The target was a DUF218 domain-containing protein from Vibrionaceae, or possibly one domain of it. Its site was mostly helical, with hydrophobic and aromatic side chains lying among charged ones and a few loop residues alongside.

Target sequence: MLEPCTVLTWTDNQLITPDTSWVLTHRNYYPRCEQLVTTRSLRELDIYLNQHQYFTEPCGVVDPRFPILAFSYGEGREVNQLIAEQVITIMLSQPRIQAILQWEICDIVLDSQPNFKSRVTSIQFGHNETYMTTKEVALKAIQYTQVRKVNIVAQLWHASRCIRQAVECGWHCISLRGVDAFAPTDPQPWVRHPLSWLLKESRYRYTESQEGNFVIQPRTTV

Starting design, a 66-residue minibinder: YELTPEEFSILFDAYEAFEEGTMDPDELAEFLRENFGIVVEDKADVYLIVIQLLLEFVLRYFSRQQ

Modelled complex:
């Protein structure tokens, strides 16, 4: 059994967090949703997002004995700059913490803090790759350490996927820090606003469900 | 109009092509006509119609999974 207050995990096809009474604050998640035609109210969308864990609040306590694992969100710097700032904040406050960073994040961190070079590892594309899935990022990261516990930094709408994929790769996630932001001008359309992300993440979950790799169900009340 | 699971997959691929810029509004409108029998009178609405169809599938399908 996982310790309920120190480990983020994906068990029984749902995210388990230290604070299970969490309720999503909804208005900041749907800029311009009213511009899109829908037969559902914003309240119904908010309930759906909460029930299916499309957004995760920061939680847990950063443990400097274990590395940061940071996931990028989009190709550009609109959100990745903010993710990098979270990483930098942690690394400044925890002088010995190591970081394993997706390359977009690593580049920004080292541009701002070149003195961190000995404390960071960049997760790069493999041969002939032009894109890394969330799972591939977690798989590549595990090769850089013998430690299997990690502090997650990610965009908070991306975080449940990051944690699930990390746990499936063998990581034990200790904490989550991150940002609630979107990148309206990013080359990747699914990171531009909350509805685009909702649709793309839903497509992933639908596909995984058809493959037998995910169970679509509302989270249990805990 | 309710999408079937096969139609959802097909329409989502077109949606992604449109968002990435490899399909324009005229092509997306023709895609709706050819594959779904949906005639879009104002091409400016084609994107919103596609989004509505995809979102309604997601909300219905995920609500029915018990």
């Amino acid at each position: 059994m996982l310790e309920p207050c120190t480990v983020l995990t994906w068990t029984d096809n749902q995210l388990i967090t230290p604070d299970t009474s969490w309720v999503l604050t909804h208005r900041n998640y749907y800029p311009r949703c009213e511009q899109l035609v829908t037969t559902r109210s914003l309240r119904e969308l908010d309930i759906y997002l909460n029930q299916h864990q499309y957004f995760t609040e920061p939680c847990g306590v950063v443990d400097p004995r274990f590395p940061i694992l940071a996931f990028s969100y989009g190709e550009g710097r609109e959100v990745n700059q903010l993710i990098a700032e979270q990483v930098i904040t942690i690394m400044l406050s925890q002088p010995r913490i190591q970081a394993i960073l997706q390359w977009e994040i690593c580049d920004i961190v080292l541009d701002s803090q070149p003195n961190f070079k000995s404390r960071v590892t960049s997760i790069q594309f493999g041969h002939n790759e032009t894109y890394m899935t969330t799972k591939e990022v977690a798989l590549k990261a595990i090769q850089y350490t013998q430690v299997r516990k990690v502090n997650i930094v990610a965009q908070l709408w991306h975080a449940s996927r990051c944690i699930r994929q990390a746990v499936e790769c063998g990581w034990h996630c200790i904490s989550l820090r991150g940002v609630d932001a979107f990148a309206p001008t990013d080359p990747q359309p699914w990171v531009r606003h909350p509805l685009s992300w909702l649709l793309k993440e839903s497509r992933y979950r639908y596909t995984e469900s058809q493959e037998g790799n995910f169970v679509i169900q509302p989270r249990t009340t805990v | 109009y309710e999408l079937t699971p096969e139609e959802f997959s097909i329409l989502f691929d077109a949606y992604e092509a449109f968002e990435e810029g490899t399909m324009d509004p005229d092509e997306l409108a023709e895609f709706l006509r050819e594959n779904f029998g949906i005639v879009v009178e104002d091409k400016a609405d084609v994107y919103l119609i596609v989004i509505q169809l995809l979102l309604e599938f997601v909300l219905r399908y995920f609500s029915r999974q018990q």

The binder met the site mainly through helices 1 and 3. All structures and binding outcomes here were computed, and none was measured. Each candidate was made from the incumbent, meaning the best design so far, and compared with it.

## Candidate 1

All told, the F12->A + L48->I + L59->F variant was predicted to bind much more weakly. Binder F12 had covered target L199 and R203, whereas alanine reached only R203. I48 added target R32 and Q35 to its contact with L36, and F59 kept the leucine's partners, but binder Y61 and F62 both left target I216. Uncovering L199 and crowding position 59 were both plausible costs.

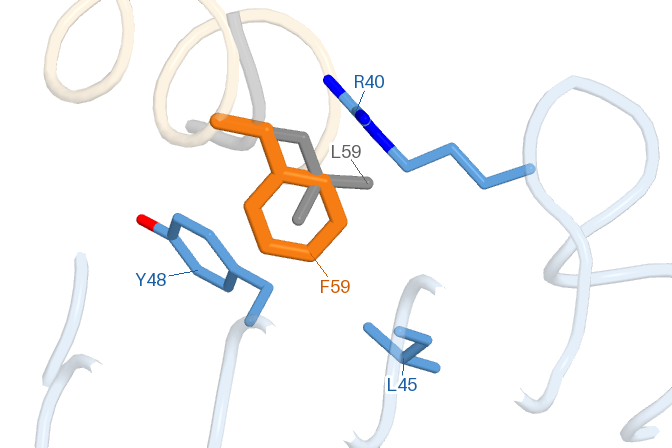
L59->F beside target R40, L45 and Y48, with the old side chain gray, the new one orange and target residues blue. Only one of the repeated predictions is pictured each time, with dashes for its possible hydrogen bonds; a bond that most other predictions lack is treated as absent in the text.

## Candidate 2

With E19->R + L59->W, the predicted hold on the target was far looser. Binder E19 had rested on target P189, and L59 on R40, L45 and Y48. The variant could not be placed reliably, so its contacts were unknown. Reversing a charge near target R192 or forcing in a bulky indole could each have been responsible.

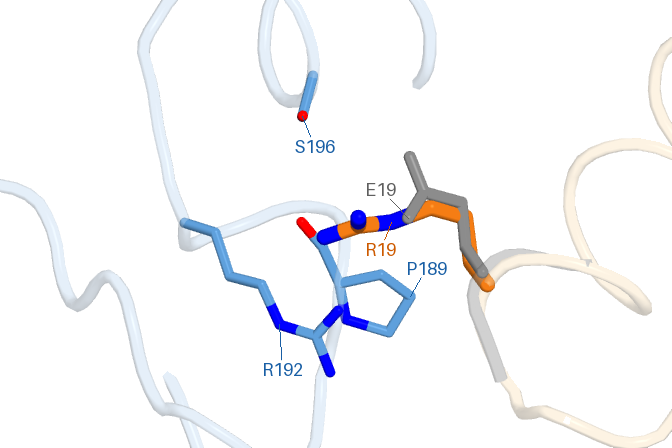
E19->R near target P189, R192 and S196, with the variant laid onto the earlier design's pose.

## Candidate 3

F12->K + L48->V seemed to hurt predicted binding badly. Binder F12 had lain against target L199 and R203, and L48 against L36, but no trustworthy arrangement emerged for the variant. Lysine might have been repelled by target K200 and R203, though the valine's share could not be separated.

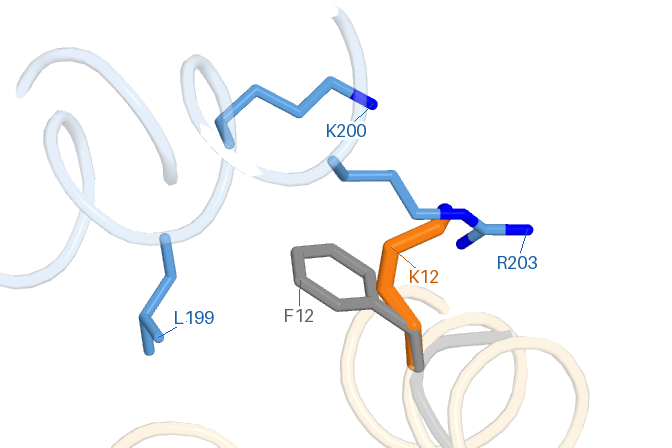
F12->K near target L199, K200 and R203, with the variant overlaid on the earlier design's pose.

## Candidate 4

The D13->Q + E20->V + E56->Y variant came out as a far weaker binder in the model. Binder D13 and E56 had formed salt bridges with target R203 and R40, while E20 touched P189. Again the binding mode was uncertain. Stripping acids from a surface facing arginines may have cost too much electrostatic attraction.

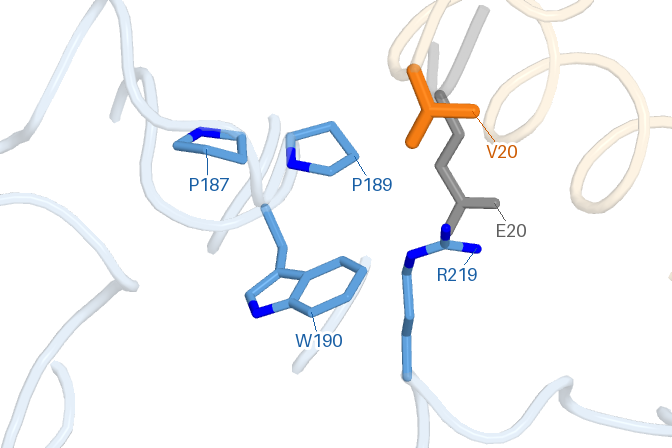
E20->V with target P187, P189, W190 and R219.

## Candidate 5

The single change I51->T tightened the predicted hold. Isoleucine had touched target L199, and threonine touched both L195 and L199. Binder L55 also reached target L198, although V58 lost Y48, and Y61 and F62 lost I216. A polar residue winning beside leucines suggested that size mattered here, with the smaller side chain perhaps letting helix 3 seat better. This became the incumbent.

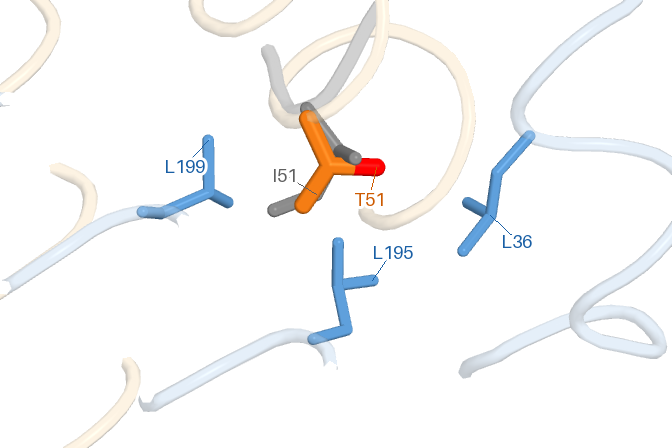
I51->T among target L36, L195 and L199.

## Candidate 6

E19->T + L48->I + E56->K appeared to harm binding in the prediction. Binder T19 stayed on target P189 but lacked the glutamate's hydrogen bond to S196. I48 only grazed target L36, where leucine had met Q35 and L36. K56 found no lasting partner, giving up a hydrogen bond to target T39 and the salt bridge to R40. Any of these losses could have contributed.

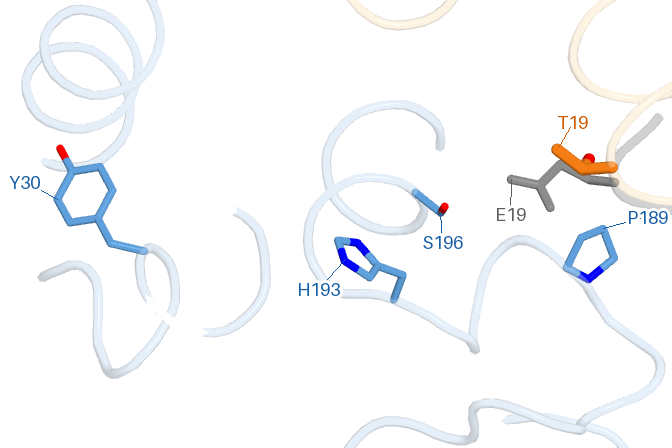
E19->T with target Y30, P189, H193 and S196.

## Candidate 7

Overall, S9->L + D26->E was predicted to bind more strongly. Binder S9 had only brushed target R203, whereas leucine lay against Y206, a good nonpolar partner. Position 26 had no persistent target contact either way, so the leucine was the likelier cause, though it was not tested alone. The gain came despite binder D13 and E16 losing salt bridges to target R203. Both changes were carried forward.

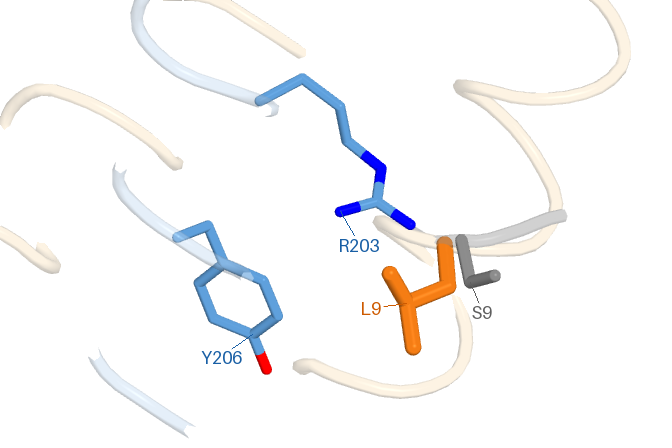
S9->L beside target R203 and Y206.

## Candidate 8

F12->Y left the computed hold about the same. Tyrosine kept the ring against target L199 and R203 and added K200. Binder D13 regained its salt bridge to target R203, while F8 and F57 left Y206. The position apparently had room for a hydroxyl but gained little from it, and the incumbent kept F12.

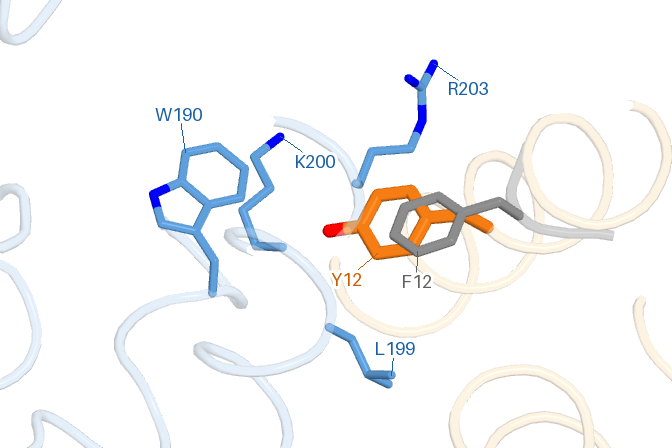
F12->Y with target W190, L199, K200 and R203.

## Candidate 9

Y15->R + L48->A + V50->A seemed to help predicted binding. Binder Y15 had touched target W190 and L199. Arginine kept L199 and hydrogen bonded to S196, as suited a long aliphatic stem with a polar tip. A48 retained target L36 but not Q35, binder Y47 moved onto L36, and position 50 stayed clear of the target. Credit could not be divided, and all three changes entered the incumbent.

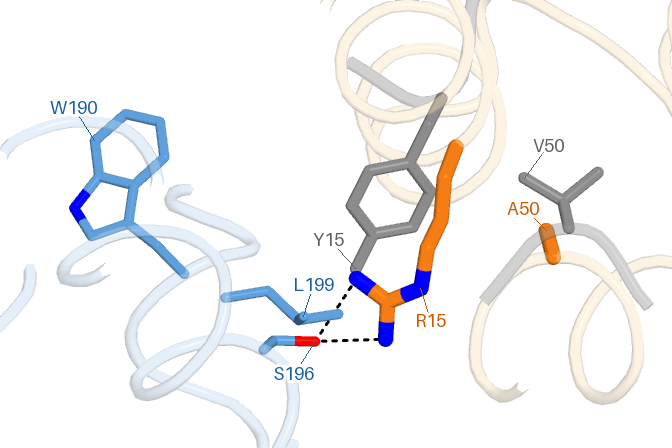
Y15->R + V50->A, shown with target W190, S196 and L199.

## Candidate 10

Taken together, Q52->V + F62->T gave much weaker predicted binding. Binder Q52 had touched target V37 and hydrogen bonded to S41 and the T38 backbone, whereas valine, with no polar group, met only L36. Binder F62 had spanned target Y48, S202, R205, Y206 and I216. Threonine kept Y48 and I216 and found H52, but lost the rest. Both a polar anchor and broad aromatic packing had gone.

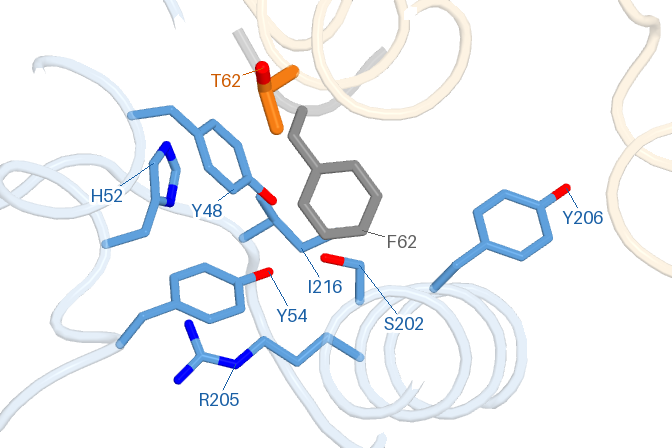
F62->T among target Y48, H52, Y54, S202, R205, Y206 and I216.

## Candidate 11

For L9->Q + L55->T + F62->A, the modelled hold was far looser. Binder Q9 traded packing on target R203 and Y206 for hydrogen bonds to R203 and T207. T55 still touched target V37 and L45, with less nonpolar surface to offer, and A62 reached only Y48. The new hydrogen bonds apparently could not repay the lost hydrophobic burial.

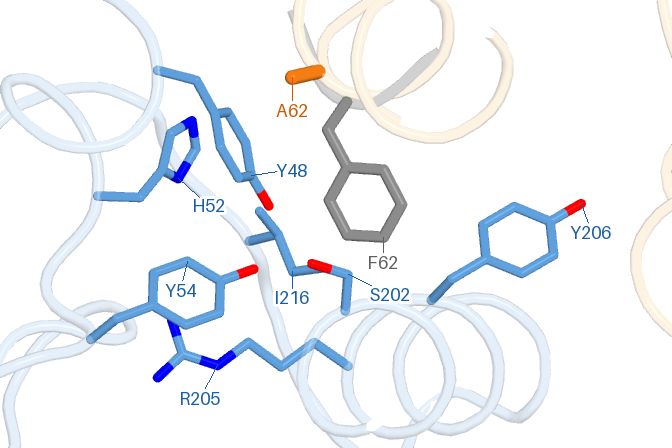
F62->A among target Y48, H52, Y54, S202, R205, Y206 and I216.

## Candidate 12

P5->E + R15->N seemed not to matter for predicted binding. Binder E5 kept proline's contact with target Y206 and added a hydrogen bond to it, while the shorter N15 lost arginine's contacts with target S196 and L199. Either the effects cancelled or neither was large, so R15 could not be called essential. The incumbent stayed.

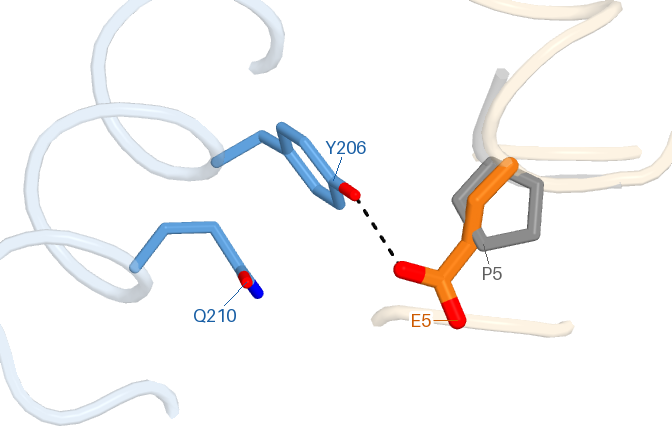
P5->E beside target Y206 and Q210.

## Candidate 13

On balance, E20->Q + L59->Y was expected to bind far more weakly. Binder position 20 still touched target P189. Y59 kept target L45 and Y48 and exchanged E44 for R40, but further along the helix binder A48, T51 and Q52 lost target L36, L195 and V37, respectively. The ring may have levered helix 3 out of place, although the lost charge at 20 could also have counted.

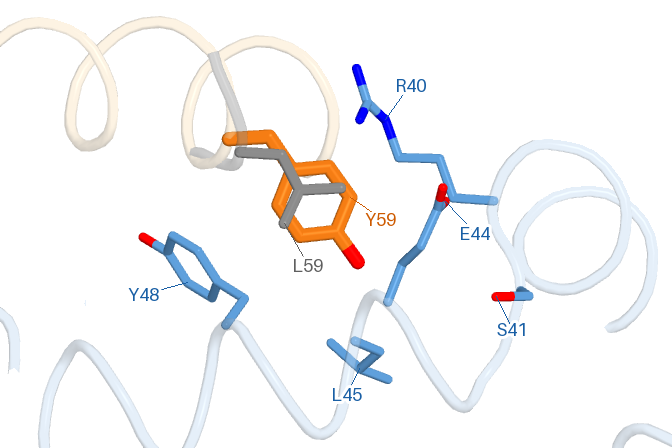
L59->Y with target R40, S41, E44, L45 and Y48.

## Candidate 14

After F12->H + Q65->N, the predicted hold was neither clearly tighter nor looser. Binder H12 met target L199, K200 and R203 just as phenylalanine had, while N65 nearly lost glutamine's contact with I216. This suggested that a flat ring sufficed at 12 and that the binder's tail contributed little. Neither change was kept.

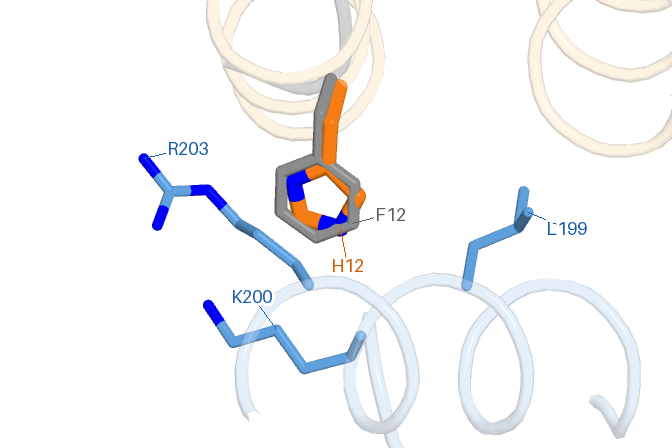
F12->H against target L199, K200 and R203.

## Candidate 15

Q52->L, on its own, seemed to hurt computed binding. Leucine touched target L36 and V37 but could not replace glutamine's hydrogen bonds to S41 and the T38 backbone. Binder Y47, A48 and T51 also came off target L36. The amide probably both satisfied those polar groups and positioned this end of the helix.

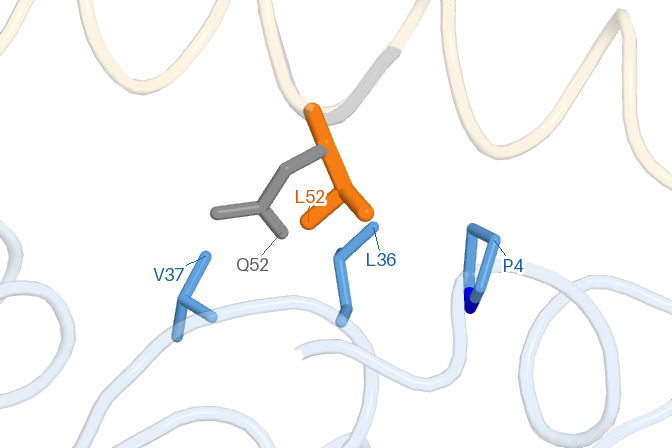
Q52->L near target P4, L36 and V37, with the old binder laid onto the new pose.

## Candidate 16

All told, L32->I + A48->P + Y61->W was predicted to bind about as well as the incumbent. Binder position 32 remained away from the target, P48 touched target L36 as alanine had, and W61 lay on Y206 as tyrosine had. The larger ring found no new partner, and the incumbent stood.

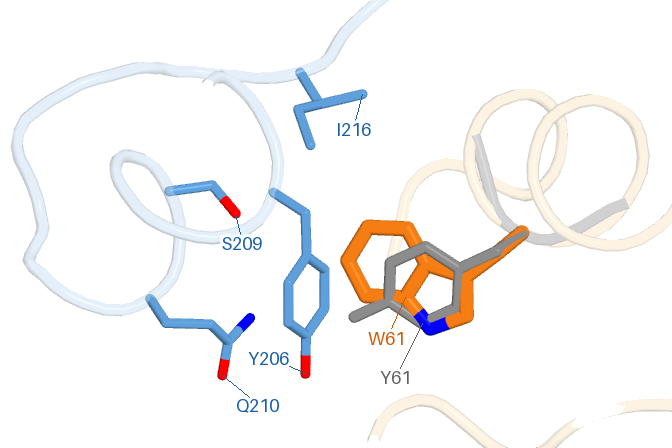
Y61->W with target Y206, S209, Q210 and I216.

## Candidate 17

R15->Y + T51->I + Q52->K loosened the predicted hold greatly. Binder Y15 kept target L199 without bonding to S196, and I51 touched L195 and L199 instead of L36 and L195. K52 lost glutamine's hydrogen bonds and scarcely reached target L36, while binder L55 and L59 both left L45. The first two changes restored starting residues, so the lysine could not take all the blame.

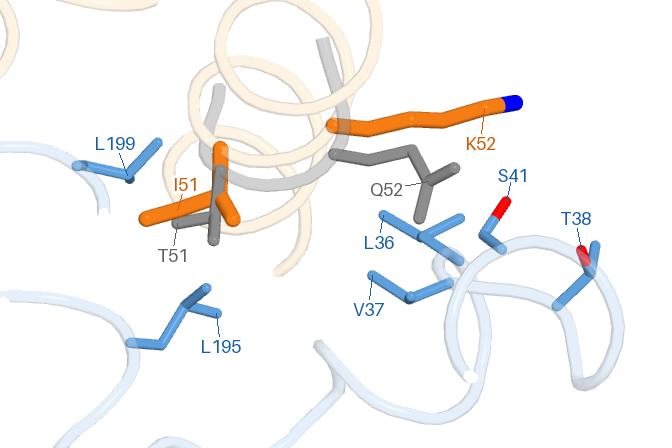
T51->I + Q52->K with target L36, V37, T38, S41, L195 and L199.

## Candidate 18

T51->F appeared very damaging to predicted binding. The ring kept threonine's partners, target L36 and L195, and added V37, H193, S196 and L199. However, binder A48 lost target L36, L55 lost L45, and E19 swapped its hydrogen bond to S196 for a salt bridge to R192. The phenylalanine probably acted as a wedge, making contacts at its neighbours' expense.

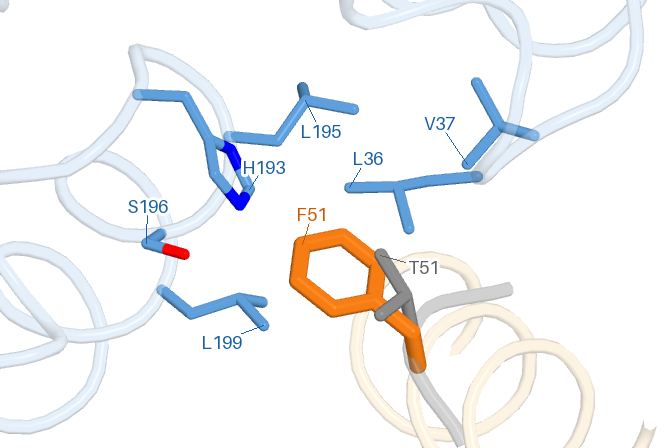
T51->F among target L36, V37, H193, L195, S196 and L199.

## What the predictions favored

The best design was candidate 9, which carried S9->L + Y15->R + D26->E + L48->A + V50->A + I51->T. It was predicted to bind far better than the start, with a confidently modelled interface.

Final sequence: YELTPEEFLILFDAREAFEEGTMDPEELAEFLRENFGIVVEDKADVYAIATQLLLEFVLRYFSRQQ

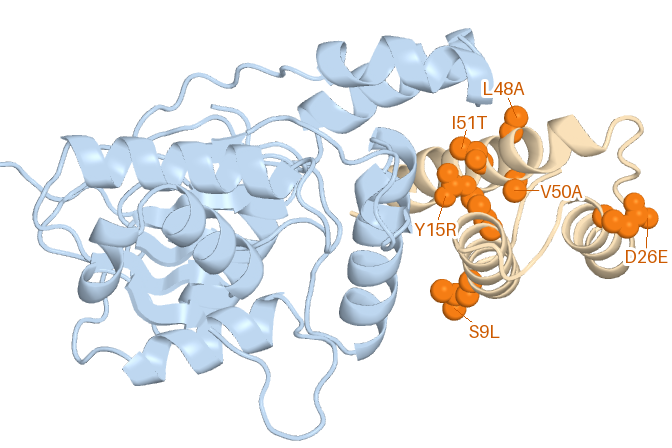
The whole final complex, with the target pale blue, the binder pale orange and side chains differing from the start as orange spheres.

On binder helix 3, the clearest preferences came from single changes. Position 51 favored small threonine over isoleucine or phenylalanine beside target L36 and L195, and position 52 favored glutamine, which hydrogen bonded to target T38 and S41. Combined changes pointed, less firmly, to leucines at 55 and 59 against target L45 and to a large aromatic at 62 between target Y48 and Y206. Position 48 accepted a compact residue, and 61 either tyrosine or tryptophan.

On helix 1, the predictions favored leucine at 9 against target Y206 and a ring at 12 over L199 and R203, where phenylalanine, tyrosine and histidine all served. Binder D13 and E16 paired with target R203 and K200, and E19 bonded to S196, although individual salt bridges came and went.

The predictions argued against bulk at 51 and against losing the amide at 52. Aromatics at 59, small residues at 62, alanine or lysine at 12, and replacing the acids at 13, 19, 20 or 56 also looked worth avoiding, though each was seen only alongside other changes. This target seemed to reward side chains that let both helices sit closely, more than side chains that simply touched more of it.